Researcher: The target is an archaeal Pvc16 N-terminal domain-containing protein: MAVLRDVGLSLKKLLQQKITELSQENSIIFESPADIEPTANPRLSIFLYQVAENTYLRNTGSEPVNTDRMRYPPLTLDLHYIFTPYHQNREIELIILERLMQVFHDNPVIRDAMLEGSLKESGNDEIRIVSNNLKLEEISQLWERFPNKAFKISISYILTPVRIPSEKEPVKVAKVKEKDIRVLVTDTVR

The starting design is an 87-residue minibinder: GKDSKEEAEKAFERFVRRMLRKIERAARKAGKKNPKAYEVAEDFNQLAAVMLKEFKKAENADEAENVRRQFEDFVEYYLRKLEELAQ

In silico complex, binder last:
Amino acid sequence: MAVLRDVGLSLKKLLQQKITELSQENSIIFESPADIEPTANPRLSIFLYQVAENTYLRNTGSEPVNTDRMRYPPLTLDLHYIFTPYHQNREIELIILERLMQVFHDNPVIRDAMLEGSLKESGNDEIRIVSNNLKLEEISQLWERFPNKAFKISISYILTPVRIPSEKEPVKVAKVKEKDIRVLVTDTVR
Amino acid sequence: GKDSKEEAEKAFERFVRRMLRKIERAARKAGKKNPKAYEVAEDFNQLAAVMLKEFKKAENADEAENVRRQFEDFVEYYLRKLEELAQ
């Protein structure tokens, strides 16, 4: 089971299928910009820079559609990626970046044949690609963590939800009272 | 200003809550024929949490509007998917 790896491979598959500049086998790497050797010649770095647990919302004014709960539910994650194009010609870097944004705009759900490995068997039938509003300060702070690397234009997306199943046997439990879920929804931003 | 941002966040949250209810109703209808509909609704709830966080991170109207438009596109996607599952 390699859910985090297989999400990255699914992103690679989608981008290679849609973007000519990335179609060569070694065009896409998953390494941090910090780890890319000067002699490497990638066209795109797909770097998972943050893994966060997903916050669940439920409408407090409605009955839950399915109130059964599993003992040992999966970990539900939001995966934060930064995408950095690489080319000796900066115009081609911008072309790669533009096409990447277009592909994700046109294909915001990874599903079916685009899901690599055992993602579907792990409960990952569909994974959404959400634009991530990184501020210049946040991007700058990330690049400060790449010693001896010049700042490069990058764009960020969040992949959600991504589930990692528990190794414990799932067991249905008694219905959960809505009050626990309502607390998360009613205090949403502060 | 800060009051204007808070008003926009509250308005977006009300919109998200309205869409959660709409998705739940569609999932209940589709779930009579296909229990996969309940998983679709749960996925939408988790997506909505991400979209609310992104909206709150927005520092200007353009960023906030982009989040809202992407959320609306996802709502349309989920409603179509639930309609297909109801068939």

How does it sit?

Modeller: Its second and third helices lie across the target's strands and neighbouring loops. Binder Gln46 rests against target Asn54, Tyr56, Thr76 and Pro161, while binder Asp43 pairs with target Arg128 and Arg163. Binder Val50, Met51 and Phe74 cover target Val130, and binder Tyr77 meets target Val109 and Glu126. All structures and outcomes here come from computation, with nothing measured in an assay.

Researcher: What does Q46L, in the second helix, do?

Modeller: The predicted effect is positive, and this becomes the baseline. Leucine gives up glutamine's contact with target Tyr56 and hydrogen bond to Arg163, but keeps the backbone hydrogen bond to Asn54 and the packing against Asn54, Thr76 and Pro161. A nonpolar side chain probably costs less to bury there.

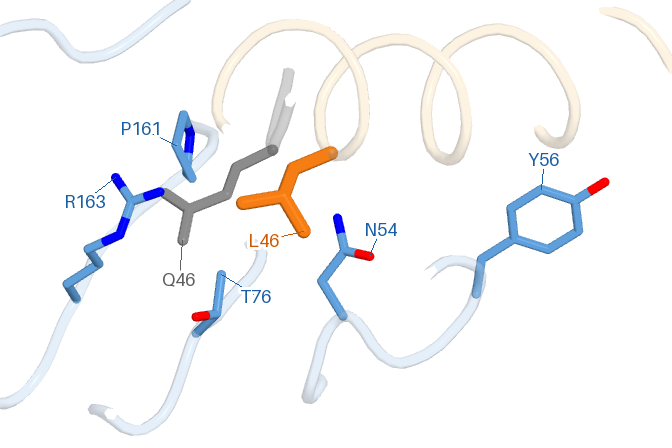
Q46L, with the old side chain gray, the new one orange, and target Asn54, Tyr56, Thr76, Pro161 and Arg163 blue. Each close-up shows one of several predicted models, with close polar atoms joined by dashes; a bond that most other predictions lack is treated as absent in the text.

Researcher: And E63G with Y77Q, in the third helix?

Modeller: Computed binding goes down. Binder Glu63 only grazes the target, but Tyr77 lies against target Val109 and hydrogen-bonds to Glu126. Glutamine trades that for a hydrogen bond to target Arg128. Losing the ring may be the cost, though glycine could also weaken the helix.

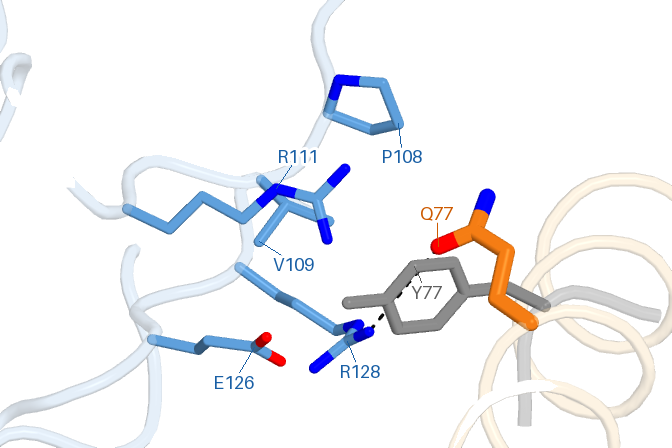
Y77Q beside target Val109, Glu126 and Arg128.

Researcher: What about L46K, E54R and Y78W?

Modeller: Predicted affinity is far lower, with no reliable placement of the binder. In the baseline, binder Leu46 sits by target Pro161, binder Glu54 against target Asn132 and Ile158, and binder Tyr78 against target Arg128. Added positive charge may suit this arginine-bearing face poorly, but the mutations can't be separated.

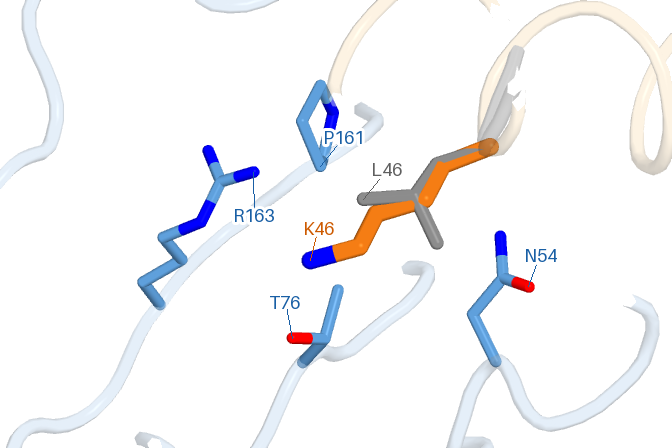
L46K laid onto the baseline pose, near target Asn54, Thr76, Pro161 and Arg163.

Researcher: How does D43N fare?

Modeller: It is predicted to be harmful. The binder's aspartate forms salt bridges with target Arg128 and Arg163, whereas asparagine only hydrogen-bonds to Arg163. The two side chains are similar in size, so the negative charge is probably what matters.

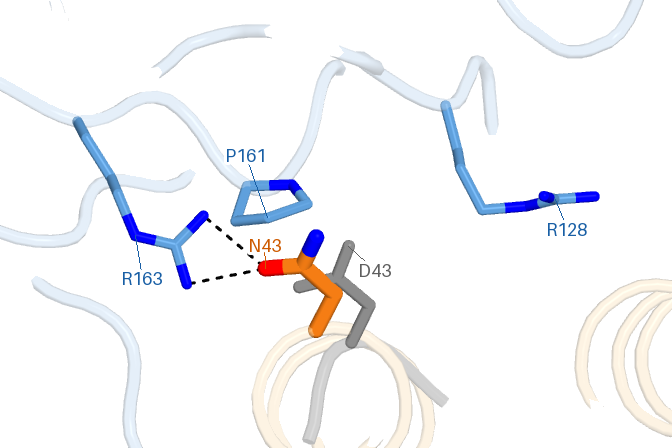
D43N with target Arg128, Pro161 and Arg163.

Researcher: Suppose we combine E54D and A58M?

Modeller: The predicted effect is strongly negative, and the binder has no dependable pose. A shorter acid might miss binder Glu54's hydrogen bond to the backbone of target Asn133. Alternatively, methionine might disturb the binder loop, where Ala58 has no lasting target contact.

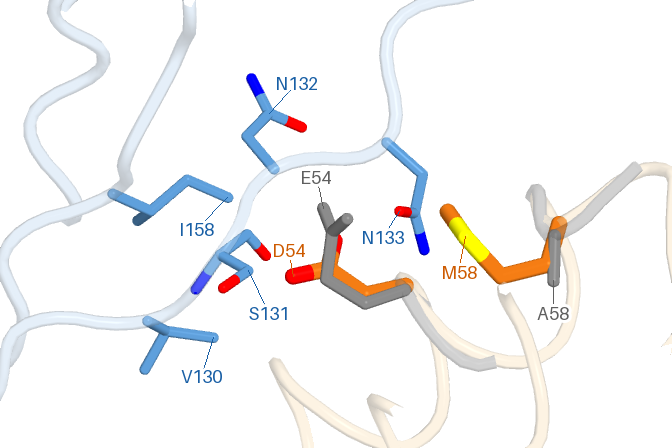
E54D and A58M laid onto the baseline pose, near target Asn132, Asn133 and Ile158.

Researcher: What happens with E39R, in the second helix?

Modeller: Computed binding stays about level, so the baseline stands. The glutamate sits near target Asp125, a like charge. Arginine hydrogen-bonds to the backbone of target Gly123 but lies against Arg163, apparently exchanging one repulsion for another.

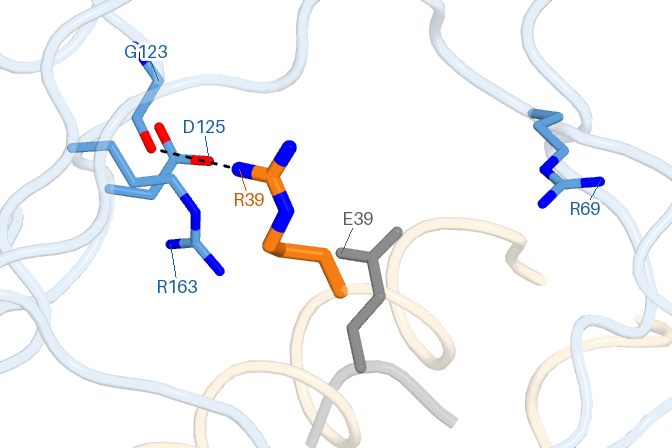
E39R among target Gly123, Asp125 and Arg163.

Researcher: And R28K, in the first helix?

Modeller: It is predicted to be harmless. The pose shifts, but neither side chain holds a target contact and the charge is preserved.

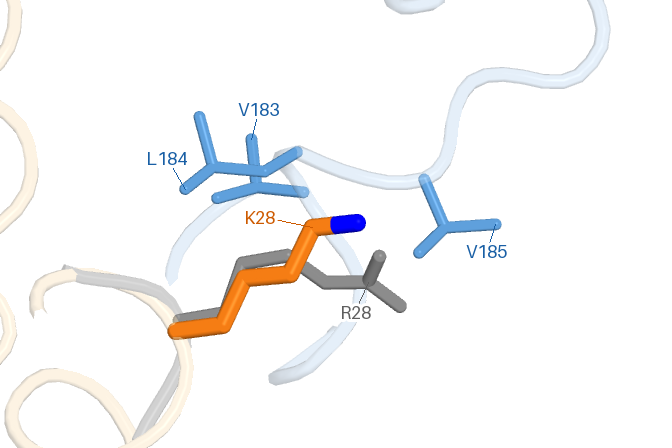
R28K with target Val183, Leu184 and Val185.

Researcher: What do L20F, E54N and K57A do together?

Modeller: Predicted affinity is about the same. In a shifted pose, binder Phe20 reaches target Tyr56, and binder Asn54 hydrogen-bonds to the backbone of target Ser131, replacing the glutamate's contacts. Alanine loses binder Lys57's hydrogen bond to target Asn132. Gains may offset losses, but Glu54 is replaceable in this combination.

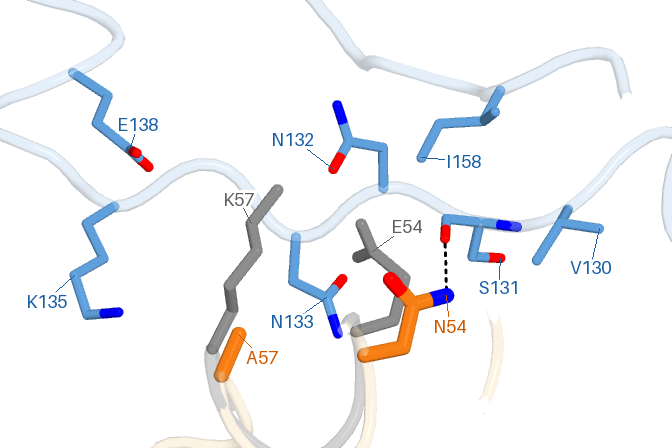
E54N and K57A near target Ser131, Asn132, Asn133 and Lys135.

Researcher: How about E24W, E54P and E63Y?

Modeller: Computed binding goes down sharply, leaving no trustworthy pose. Binder Glu24 and Glu63 only brush the target in the baseline. Proline at 54 could distort the second helix, a plausible cause, though the two bulky aromatics may contribute.

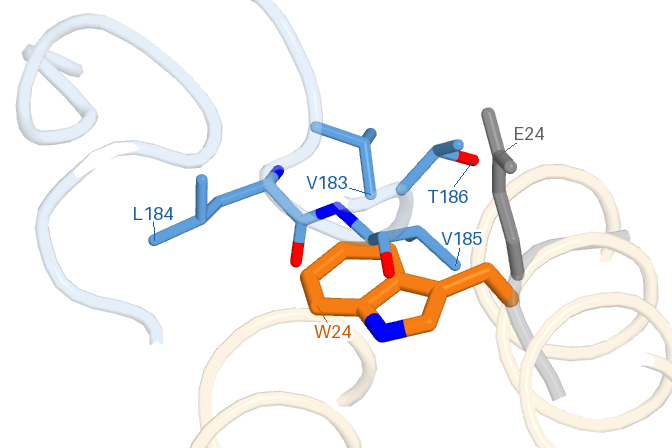
E24W laid onto the baseline pose, near target Val183 through Thr186.

Researcher: And L46F with E59M?

Modeller: The predicted effect is negative. Phenylalanine meets the same target residues as leucine, and methionine in the binder loop still touches target Lys135, so the contacts don't explain it. The ring may fit less well, or losing an acid near that lysine may matter.

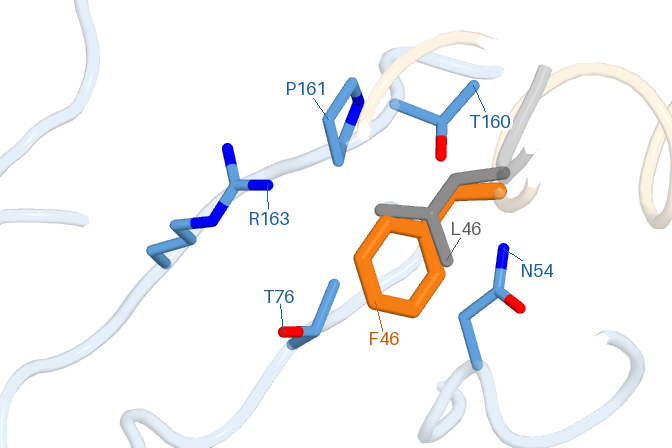
L46F beside target Asn54, Thr76 and Pro161.

Researcher: What does V40Y do in the second helix?

Modeller: It is predicted to be helpful and joins Q46L in the baseline. Valine has no regular target contact, while the longer tyrosine lies against target Glu126 and hydrogen-bonds to it. That seems to outweigh losing binder Lys81's salt bridge to the same glutamate.

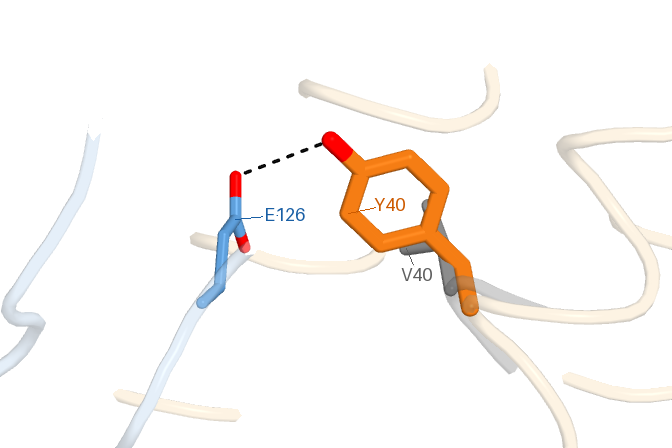
V40Y with target Glu126.

Researcher: Then E42Q and M51F, in that same helix?

Modeller: Predicted affinity is higher, and both are kept. Glutamine gives up binder Glu42's salt bridge with target Arg163. Phenylalanine replaces methionine against target Val130, while binder Val50 loses touch with that valine. A rigid ring may cover it better, but neither mutation can be credited alone.

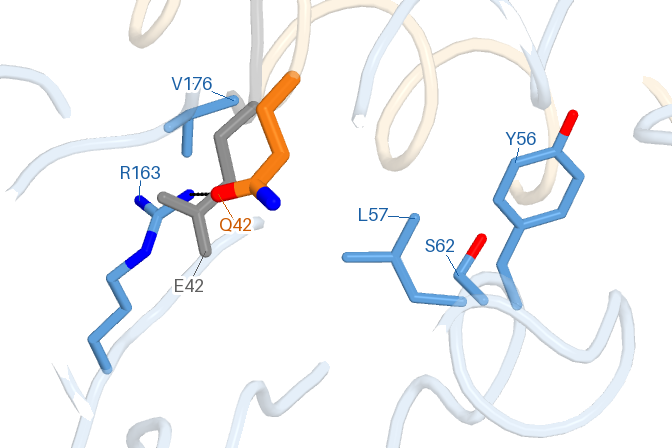
E42Q near target Tyr56, Leu57 and Arg163.

Researcher: What about E39R together with E59D and Y78D?

Modeller: Computed binding goes up greatly, and all three enter the baseline. Binder Asp78 replaces tyrosine's hydrogen bond to target Arg128 with a salt bridge, and binder Asp59 adds one to target Lys135. Binder Arg39 now pairs with target Glu63. The pose shifts, bringing the first helix against target Leu57 and Arg58. Better charge matching is a likely reason, though E39R alone is neutral on the earlier baseline.

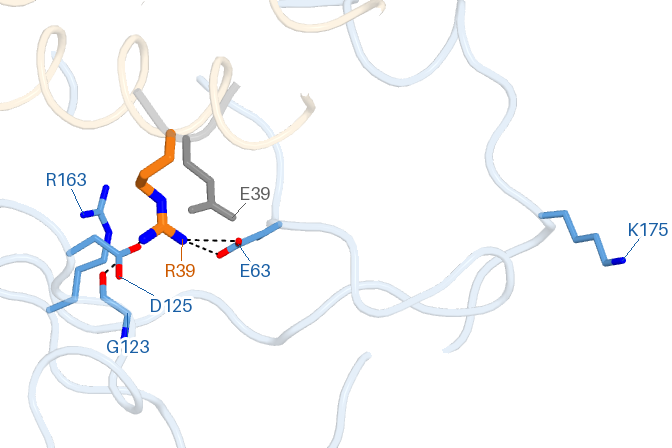
E39R among target Glu63, Gly123, Asp125 and Arg163.

Researcher: How does R28F fare?

Modeller: The predicted effect is neutral, so the baseline stands. Neither arginine nor phenylalanine engages the target steadily from this first-helix position, which probably explains the tolerance.

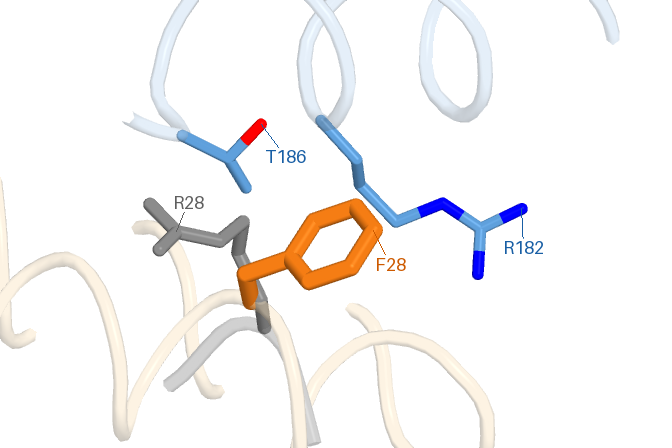
R28F with target Arg182 and Thr186.

Researcher: And R39M with N45S?

Modeller: Predicted affinity hardly moves. Methionine drops the salt bridge to target Glu63 and rests against Asp125, but also removes the like charge beside Arg163. Serine keeps binder Asn45's hydrogen bond to the backbone of target Leu57 and loses the one to Arg58, whose backbone binder Arg17 now reaches. These exchanges may cancel.

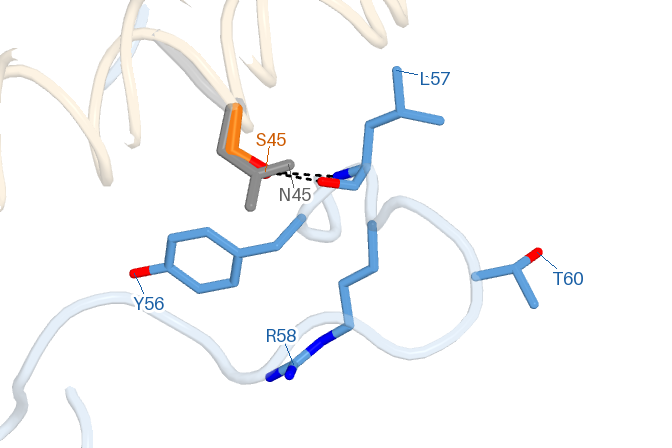
N45S beside target Tyr56, Leu57 and Arg58.

Researcher: What does Q70E do in the third helix?

Modeller: It is predicted to be harmless, with no real gain. Glutamine hydrogen-bonds to the backbone of target Ile129 and Ser131. Glutamate, lacking the amide donor, lets go of Ile129 but holds Ser131 by both backbone and side chain, apparently an even trade.

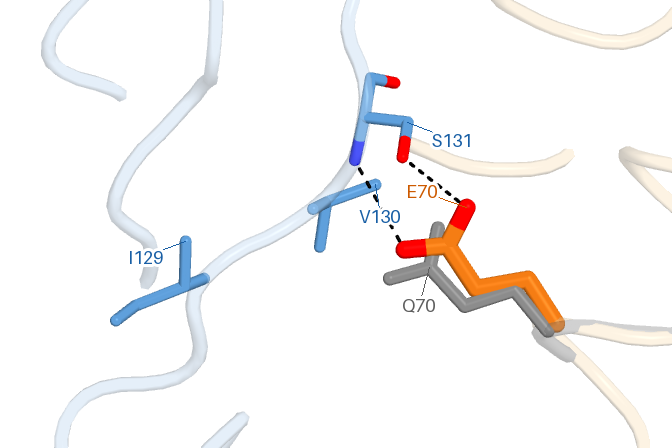
Q70E along target Ile129, Val130 and Ser131.

Researcher: And L46I, Q70E and D78G together?

Modeller: The predicted effect is strongly negative. Isoleucine loses the backbone hydrogen bond to target Asn54, and glycine loses the salt bridge to target Arg128. The pose shifts, and first-helix contacts with target Leu57 and Arg58 disappear. Since Q70E alone is neutral, suspicion falls on the other two.

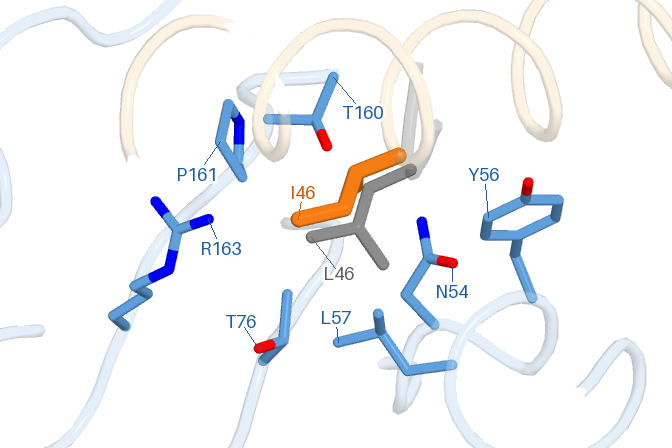
L46I near target Asn54, Leu57, Thr76 and Pro161.

Researcher: What happens with E24Q, K57H and Y77D?

Modeller: Predicted affinity is far lower. Binder Gln24 loses glutamate's salt bridge to target Arg58, and binder His57 moves from target Asn132 to Lys135 and Glu138. Binder Asp77 keeps none of tyrosine's contacts with target Val109 and Glu126. The pose shifts too, and either lost anchor could contribute.

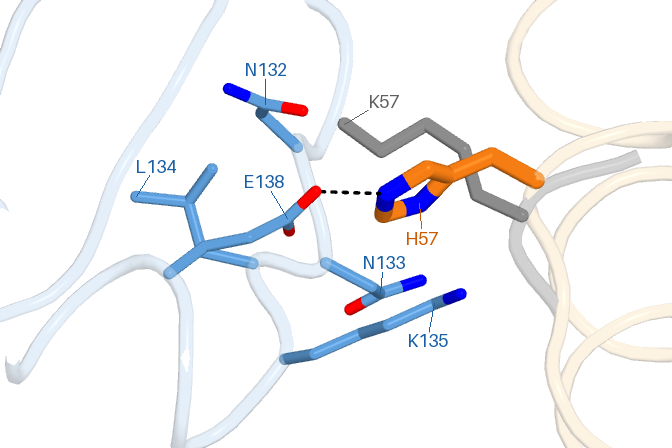
K57H near target Asn132, Lys135 and Glu138.

Researcher: Which design is best overall?

Modeller: The one carrying E39R, V40Y, E42Q, Q46L, M51F, E59D and Y78D. Its interface is modelled with confidence, and its predicted affinity is far higher than the starting design's.

Its sequence is: GKDSKEEAEKAFERFVRRMLRKIERAARKAGKKNPKAYRYAQDFNLLAAVFLKEFKKADNADEAENVRRQFEDFVEYDLRKLEELAQ

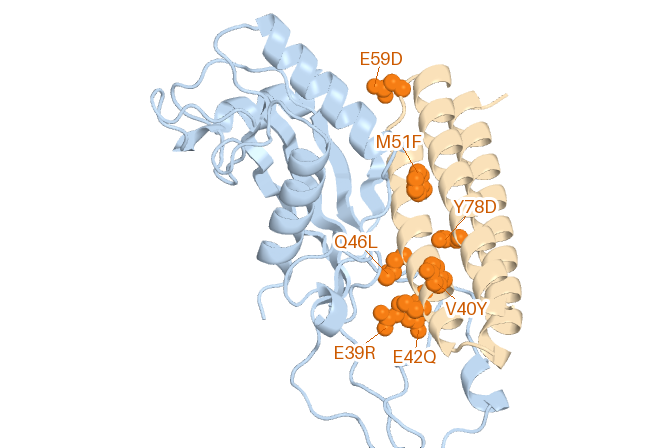
The final complex, with the target pale blue, the binder pale orange and side chains that differ from the start as orange spheres.

Researcher: So what does this target want from a binder?

Modeller: The predictions favor nonpolar packing flanked by acids that meet the target's basic residues. Single mutations give the clearest support: leucine at binder position 46 against target Thr76 and Pro161, aspartate at 43 for target Arg128 and Arg163, and tyrosine at 40 for target Glu126.

Combined mutations suggest, less firmly, phenylalanine at binder position 51 over target Val130, tyrosine at 77 by target Val109 and Glu126, and acids at 78, 59 and 24 for target Arg128, Lys135 and Arg58, respectively. Binder positions 28, 39 and 70 tolerate the alternatives tried.

The predictions argue against removing the charge at binder position 43. Other things to avoid, though seen only in combinations, are lysine, phenylalanine or isoleucine at 46, arginine, aspartate or proline at 54, glycine at 63 or 78, and replacing the ring at 77 with a smaller polar side chain.